# Side-chain swaps in a minibinder against YqfC

Target, sporulation protein YqfC from Eubacteriales (possibly one domain of it): MKKNKTKNILIKSIKKGLTEGIELPNEIVLNIPLITIIGKNKIVIENFKNIVQYSNENIKVNTSCGIFEIVGKSLFLKELNKNKILIKGILKQFEFM

Starting binder, 81 residues: DLRFKYNLGFVTIEFRSSPDGEPPFNVILNPNLKLSPKEKKKVLKKARKAVKKFIKEGDLSDDEIEALEQIIEFLDFLIAQ

Backbone model:
């Protein structure tokens, strides 16, 4: 069992408050990827670092939380703005690698 | 089927013809290369030029042109970053 009783409890409380509240610095909040899945045919990714792979069946997006992989068919990637992309297609699977 | 492969280190592009369904393409980026933003843009522009030349010189179906234009749109997105 991982045990950092006093330090772990304090750090967990601070991180939970920062994640749920508006006390987080904008830079930290903007650095964390926001991934929105709409039905079975759209994924919007905000605050990604860069794209690693783009094909009709596989898209890999590097983020602060790791590489996010989308597997599907007829995948199409469109930029919505500088930090926001839209992935459309038949979505089969997605996961952080 | 018609094949295009262009490897510039930072970016690798593959494109294949498919008699049934969507022409397969794959663009791979190597984020571990230590290139400046200017050097990355230069390589991406070179890749874009090669894809545009392939479209102009190829005997391509409408589906194949659409897939290659998807690659160009993606390269333009990368260049604008």
């Amino acid at each position: 069992m991982k045990k950092n009783k006093t330090k772990n409890i304090l750090i967990k409380s601070i991180k939970k408050g920062l994640t749920e509240g508006i006390e987080l610095p904008n830079e930290i909040v903007l650095n964390i990827p926001l991934i929105t899945i709409i039905g079975k045919n759209k994924i919007v990714i905000e605050n990604f670092k860069n794209i690693v792979q783009y094909s009709n069946e596989n898209i890999k997006v590097n983020t602060s939380c790791g590489i996010f992989e989308i597997v599907g068919k007829s995948l199409f990637l469109k930029e919505l703005n500088k930090n926001k992309i839209l992935i459309k297609g038949i979505l089969k699977q997605f996961e952080f690698m | 089927d018609l094949r295009f492969k262009y490897n510039l280190g930072f970016v690798t592009i593959e494109f294949r013809s498919s008699p049934d369904g969507e022409p397969p393409f794959n663009v791979i980026l190597n984020p571990n290369l230590k290139l400046s933003p200017k050097e990355k843009k230069k390589v991406l522009k070179k890749a874009r030029k090669a894809v545009k030349k392939f479209i102009k010189e190829g005997d391509l179906s409408d589906d194949e042109i659409e897939a290659l234009e998807q690659i160009i749109e993606f390269l333009d997105f990368l260049i604008a970053q």

The site has two parts. The binder's third strand pairs with the target's I51–N56 stretch, while its second helix lies against target residues including Y54, F76 and L77. All structures and binding effects here are computed, and none has been tested experimentally. Each design is built on and compared with the running best, initially the starting binder.

## Design 1: F25Q

Binder F25, on the pairing strand, rests against target Y54, S55 and N56. Is F25Q neutral for binding?

Prediction: No, it is strongly detrimental. The model finds no reliable bound arrangement, suggesting that a polar amide cannot replace the ring's packing.

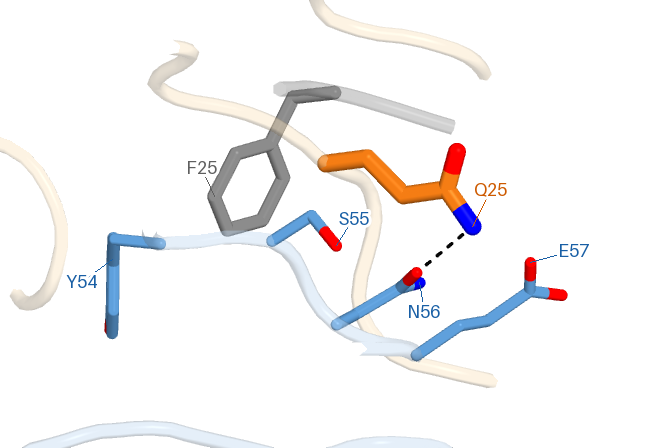
F25Q beside target Y54, S55, N56 and E57, with the old side chain gray, the new one orange and target residues blue. In every panel, a dashed line is a polar contact in that particular model; the text counts only contacts that most of the models share.

## Design 2: F74W

Binder F74, on the second helix, contacts target I51, Y54 and L77. Say we introduce F74W: gain, loss or no real change?

Prediction: A large loss. The binder's placement becomes uncertain, perhaps because the indole is too bulky for this hydrophobic patch.

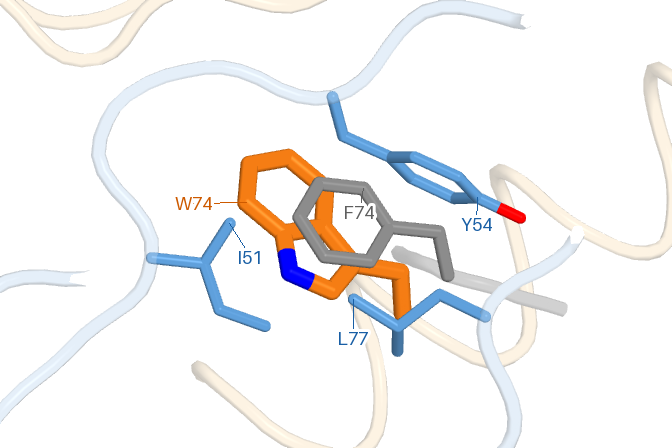
F74W with target I51, Y54 and L77.

## Design 3: V27F

Binder V27 pairs backbone to backbone with target Y54. Should we expect V27F to leave binding intact or change it?

Prediction: Change it, much for the worse. No convincing complex forms; a large ring may obstruct the strand pairing.

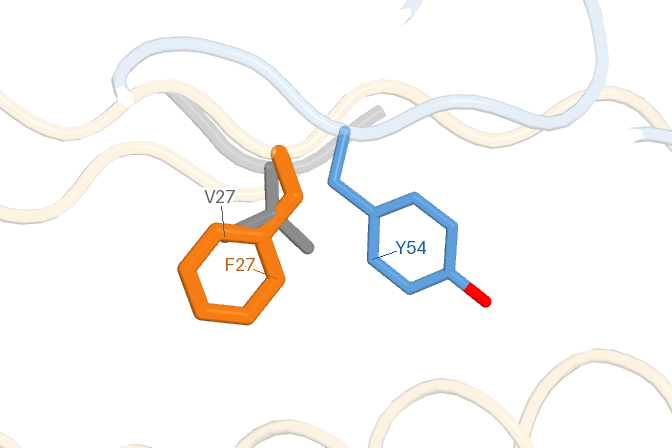
V27F next to target Y54.

## Design 4: E73F

On the binder's second helix, E73 only grazes target F76 and K78. Does E73F weaken or strengthen binding?

Prediction: It strengthens binding greatly, giving a new running best. F73 settles against target L77 and L80, and binder F74 and F77 also reach L80, although a few contacts elsewhere lapse. The ring probably covers nonpolar surface that glutamate suits poorly.

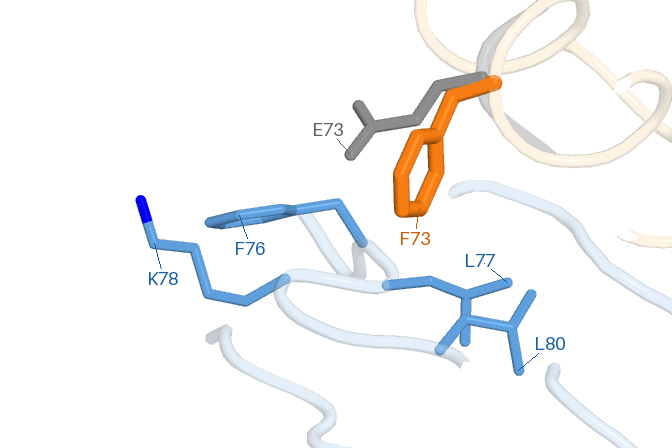
E73F among target F76, L77, K78 and L80.

## Design 5: P23V, F25I, I28V

Binder P23 hydrogen-bonds through its backbone to target N56, F25 covers target Y54–N56, and I28 touches target Q53. Do P23V, F25I and I28V together improve or worsen binding?

Prediction: They worsen it sharply, leaving no dependable binding mode. Losing the F25 ring is a plausible cause, but the swaps cannot be separated.

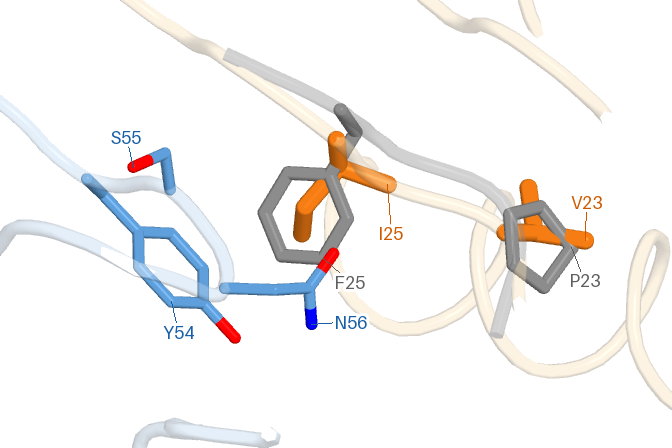
F25I and P23V near target Y54, S55 and N56.

## Design 6: L29I, V43I, F77W

Binder L29 pairs with target V52, V43 on the first helix has no lasting target contact, and F77 meets target L80 and N81. Is combining L29I, V43I and F77W neutral?

Prediction: No, it is detrimental. I29 keeps the pairing and W77 adds target F48 and I51, but binder F74 loses target L80. Tryptophan may displace the helix, though no swap is isolated.

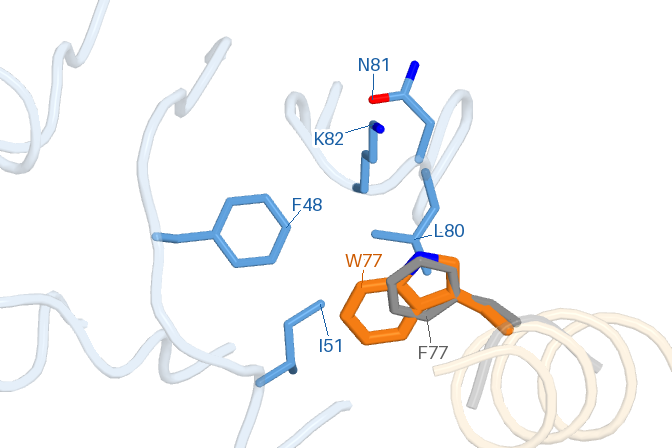
F77W with target F48, I51, L80, N81 and K82.

## Design 7: Q70R

Binder Q70, on the second helix, hydrogen-bonds to target Y54. Say we make Q70R: gain, loss or no real change?

Prediction: A gain, and R70 joins the running best. Arginine gives up that bond and lies against target F76. Its long, cationic side chain may suit the aromatic face.

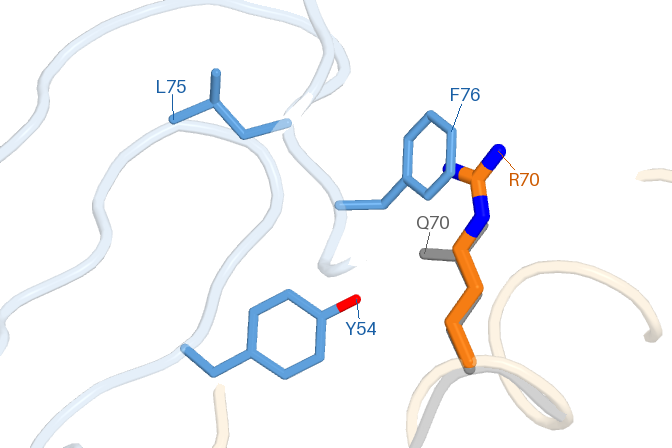
Q70R beside target Y54, L75 and F76.

## Design 8: F25M

Binder F25 still covers target Y54–N56. Should we expect F25M to leave binding intact or change it?

Prediction: Change it, much for the worse. The binder cannot be placed with confidence. Hydrophobicity alone seems insufficient here, pointing to a need for the flat, rigid ring.

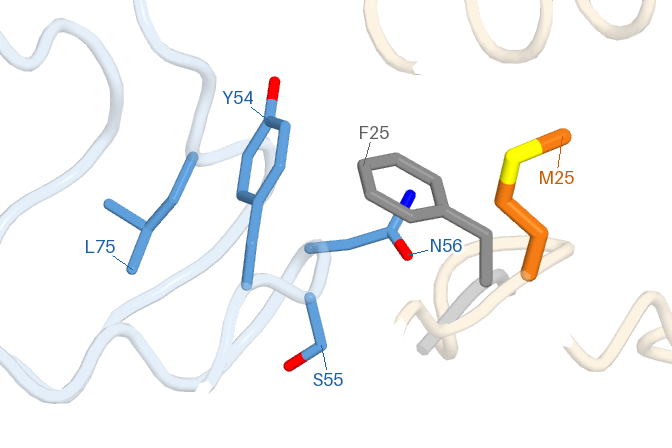
F25M overlaid on the earlier design's pose, with target Y54, S55, N56 and L75.

## Design 9: P24K, L29I, F74L

Binder P24 brushes target N56, L29 pairs with target V52, and F74 contacts target I51, Y54, L77 and L80. Do P24K, L29I and F74L weaken or strengthen binding?

Prediction: They strengthen it, and all three enter the running best. K24 forms a salt bridge with target E57, I29 keeps the pairing, and L74 retains target Y54 and L77. Binder F73 and F77 gain target E79 and K82, respectively. The smaller leucine may let the helix settle, but the credit belongs to the set.

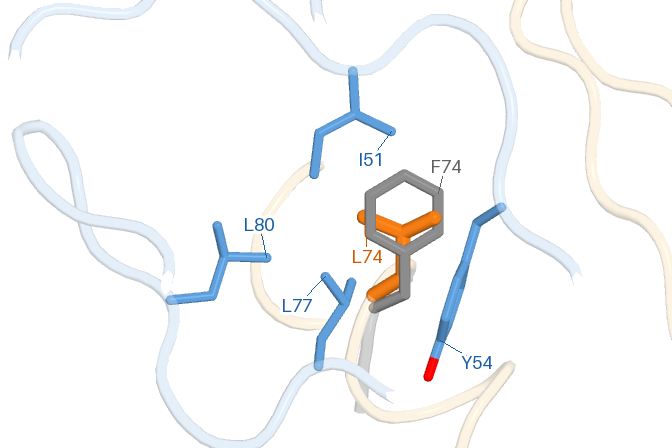
F74L with target I51, Y54, L77 and L80.

## Design 10: I29V, F73Y, F77I

Binder I29 pairs with target V52, while F73 spans target L77–L80 and F77 spans L80–K82. Do I29V, F73Y and F77I improve or worsen binding?

Prediction: They worsen it. The pairing survives and Y73 hydrogen-bonds to the target's L80 backbone, but packing shrinks to L77 for Y73 and L80 for I77. Reduced coverage probably explains the combined loss.

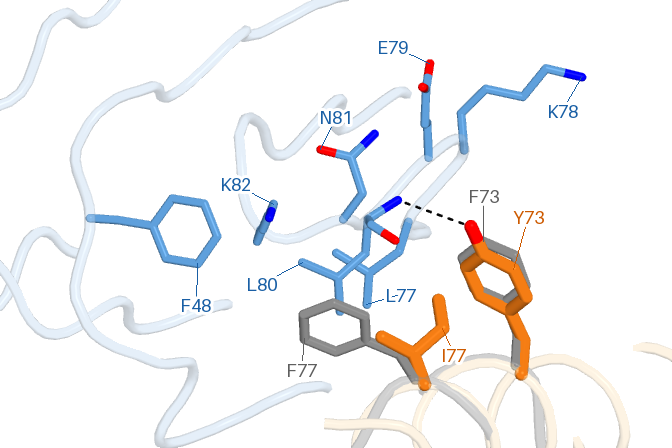
F73Y and F77I with target F48 and L77–K82.

## Design 11: K24R

Binder K24 forms a salt bridge with target E57. Is K24R neutral for binding?

Prediction: Yes, roughly neutral, and the running best keeps lysine. R24 loses the bridge and only skims target N56, so the bridge may contribute little.

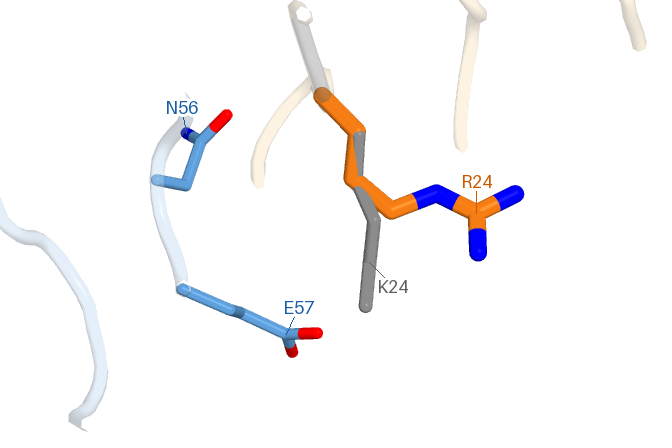
K24R near target N56 and E57.

## Design 12: F25E, V27L, R70Q

Binder F25 covers target Y54–N56, V27 pairs with Y54, and R70 leans on target F76. Say we combine F25E, V27L and R70Q: gain, loss or no real change?

Prediction: A large loss. E25 and Q70 both hydrogen-bond to target Y54 and L27 stays paired, but binder E22 loses contacts with target S74, and F73 with target K78. The new polar bonds apparently cannot repay losing the ring and the arginine.

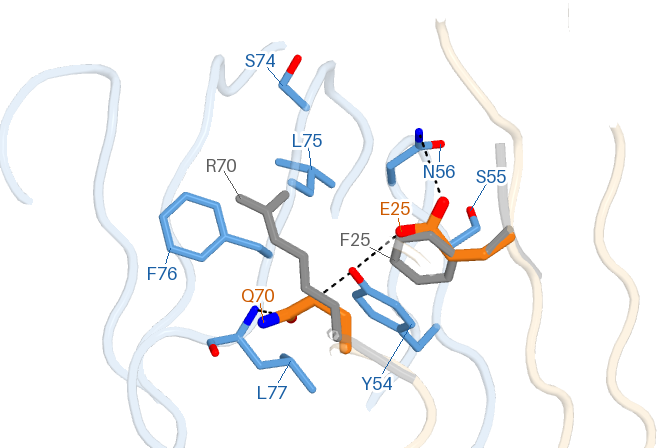
F25E and R70Q with target Y54–N56 and S74–L77.

## Design 13: K24S, N26H, V27Q

Binder K24 bridges to target E57, N26 hydrogen-bonds to target Q53 and touches S55, and V27 pairs with target Y54. Should K24S, N26H and V27Q leave binding intact or change it?

Prediction: Change it, much for the worse. Q27 stays paired and H26 rests against Q53 and S55, but the salt bridge and the Q53 hydrogen bond disappear. Those losses, or the removal of strand-favoring valine, may be responsible.

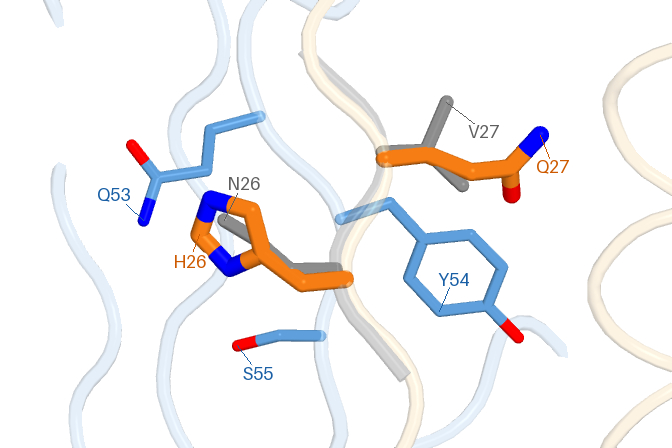
N26H and V27Q beside target Q53, Y54 and S55.

## Design 14: F25Q

Binder F25 lies on target Y54–N56, now within a revised interface. Does F25Q weaken or strengthen binding here?

Prediction: It weakens binding greatly. This time a complex is modeled, with Q25 keeping the backbone bond to N56 but packing only against Y54. Binder F73 also loses target L77 and K78, suggesting that the F25 ring helps position the whole binder.

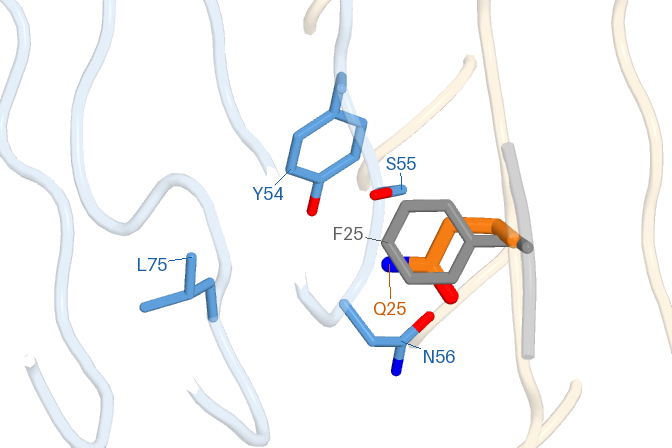
F25Q with target Y54, S55, N56 and L75.

## Design 15: L74Y

Binder L74 touches target Y54 and L77. Does L74Y improve or worsen binding?

Prediction: It worsens it. Y74 adds packing against target I51 and L80 and a hydrogen bond to the I51 backbone, yet binder F73 loses target K78 and E79. As with tryptophan, bulk here may keep the helix from seating well.

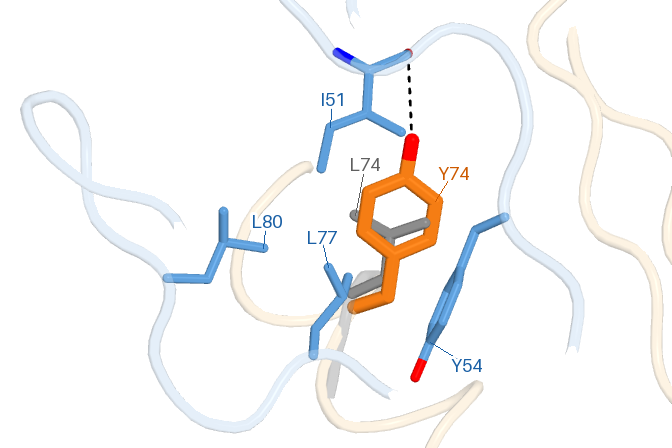
L74Y among target I51, Y54, L77 and L80.

## Design 16: G58Q

Binder G58 sits in a loop without persistent target contact. Is G58Q neutral?

Prediction: Yes, about neutral, so the running best stands. Q58 does not engage the target either, and losing binder E22's bond to the target S74 backbone seems to matter little.

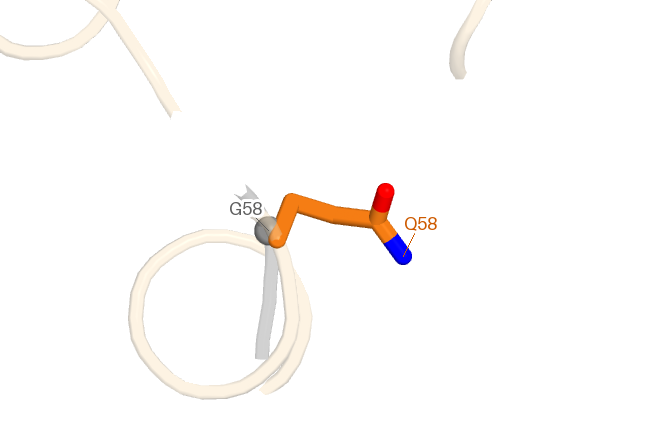
G58Q, with no target residue near enough to draw.

## What this target wants

The overall best is design 9, which carries P24K, L29I, Q70R, E73F and F74L and is predicted to bind far better than the start, with a confidently modeled interface.

Final binder: DLRFKYNLGFVTIEFRSSPDGEPKFNVIINPNLKLSPKEKKKVLKKARKAVKKFIKEGDLSDDEIEALERIIFLLDFLIAQ

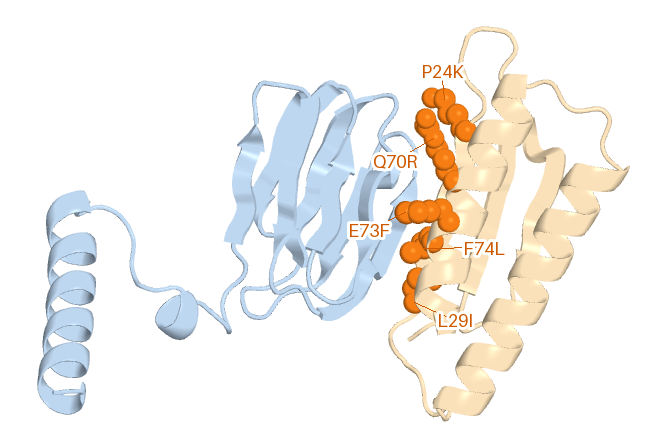
The final complex, with the target pale blue, the binder pale orange and side chains that differ from the start as orange spheres.

Along the binder's strand, the predictions favor backbone pairing from V27 and I29 to target Y54 and V52, with phenylalanine at 25 covering Y54–N56. Binder E22 and N26 supply hydrogen bonds, while K24's salt bridge appears dispensable.

On the helix, they favor arginine at 70 against target F76 and phenylalanines at 73 and 77 across target L77–K82, with E73F the largest single gain. Compact, hydrophobic leucine suits position 74.

The predictions argue against replacing F25 or placing tryptophan or tyrosine at 74. Designs that replace V27 or F77 also fare worse, although among those swaps only V27F is tested alone. Extra contacts at one position are no guarantee of better predicted binding, especially when a neighbor loses its packing.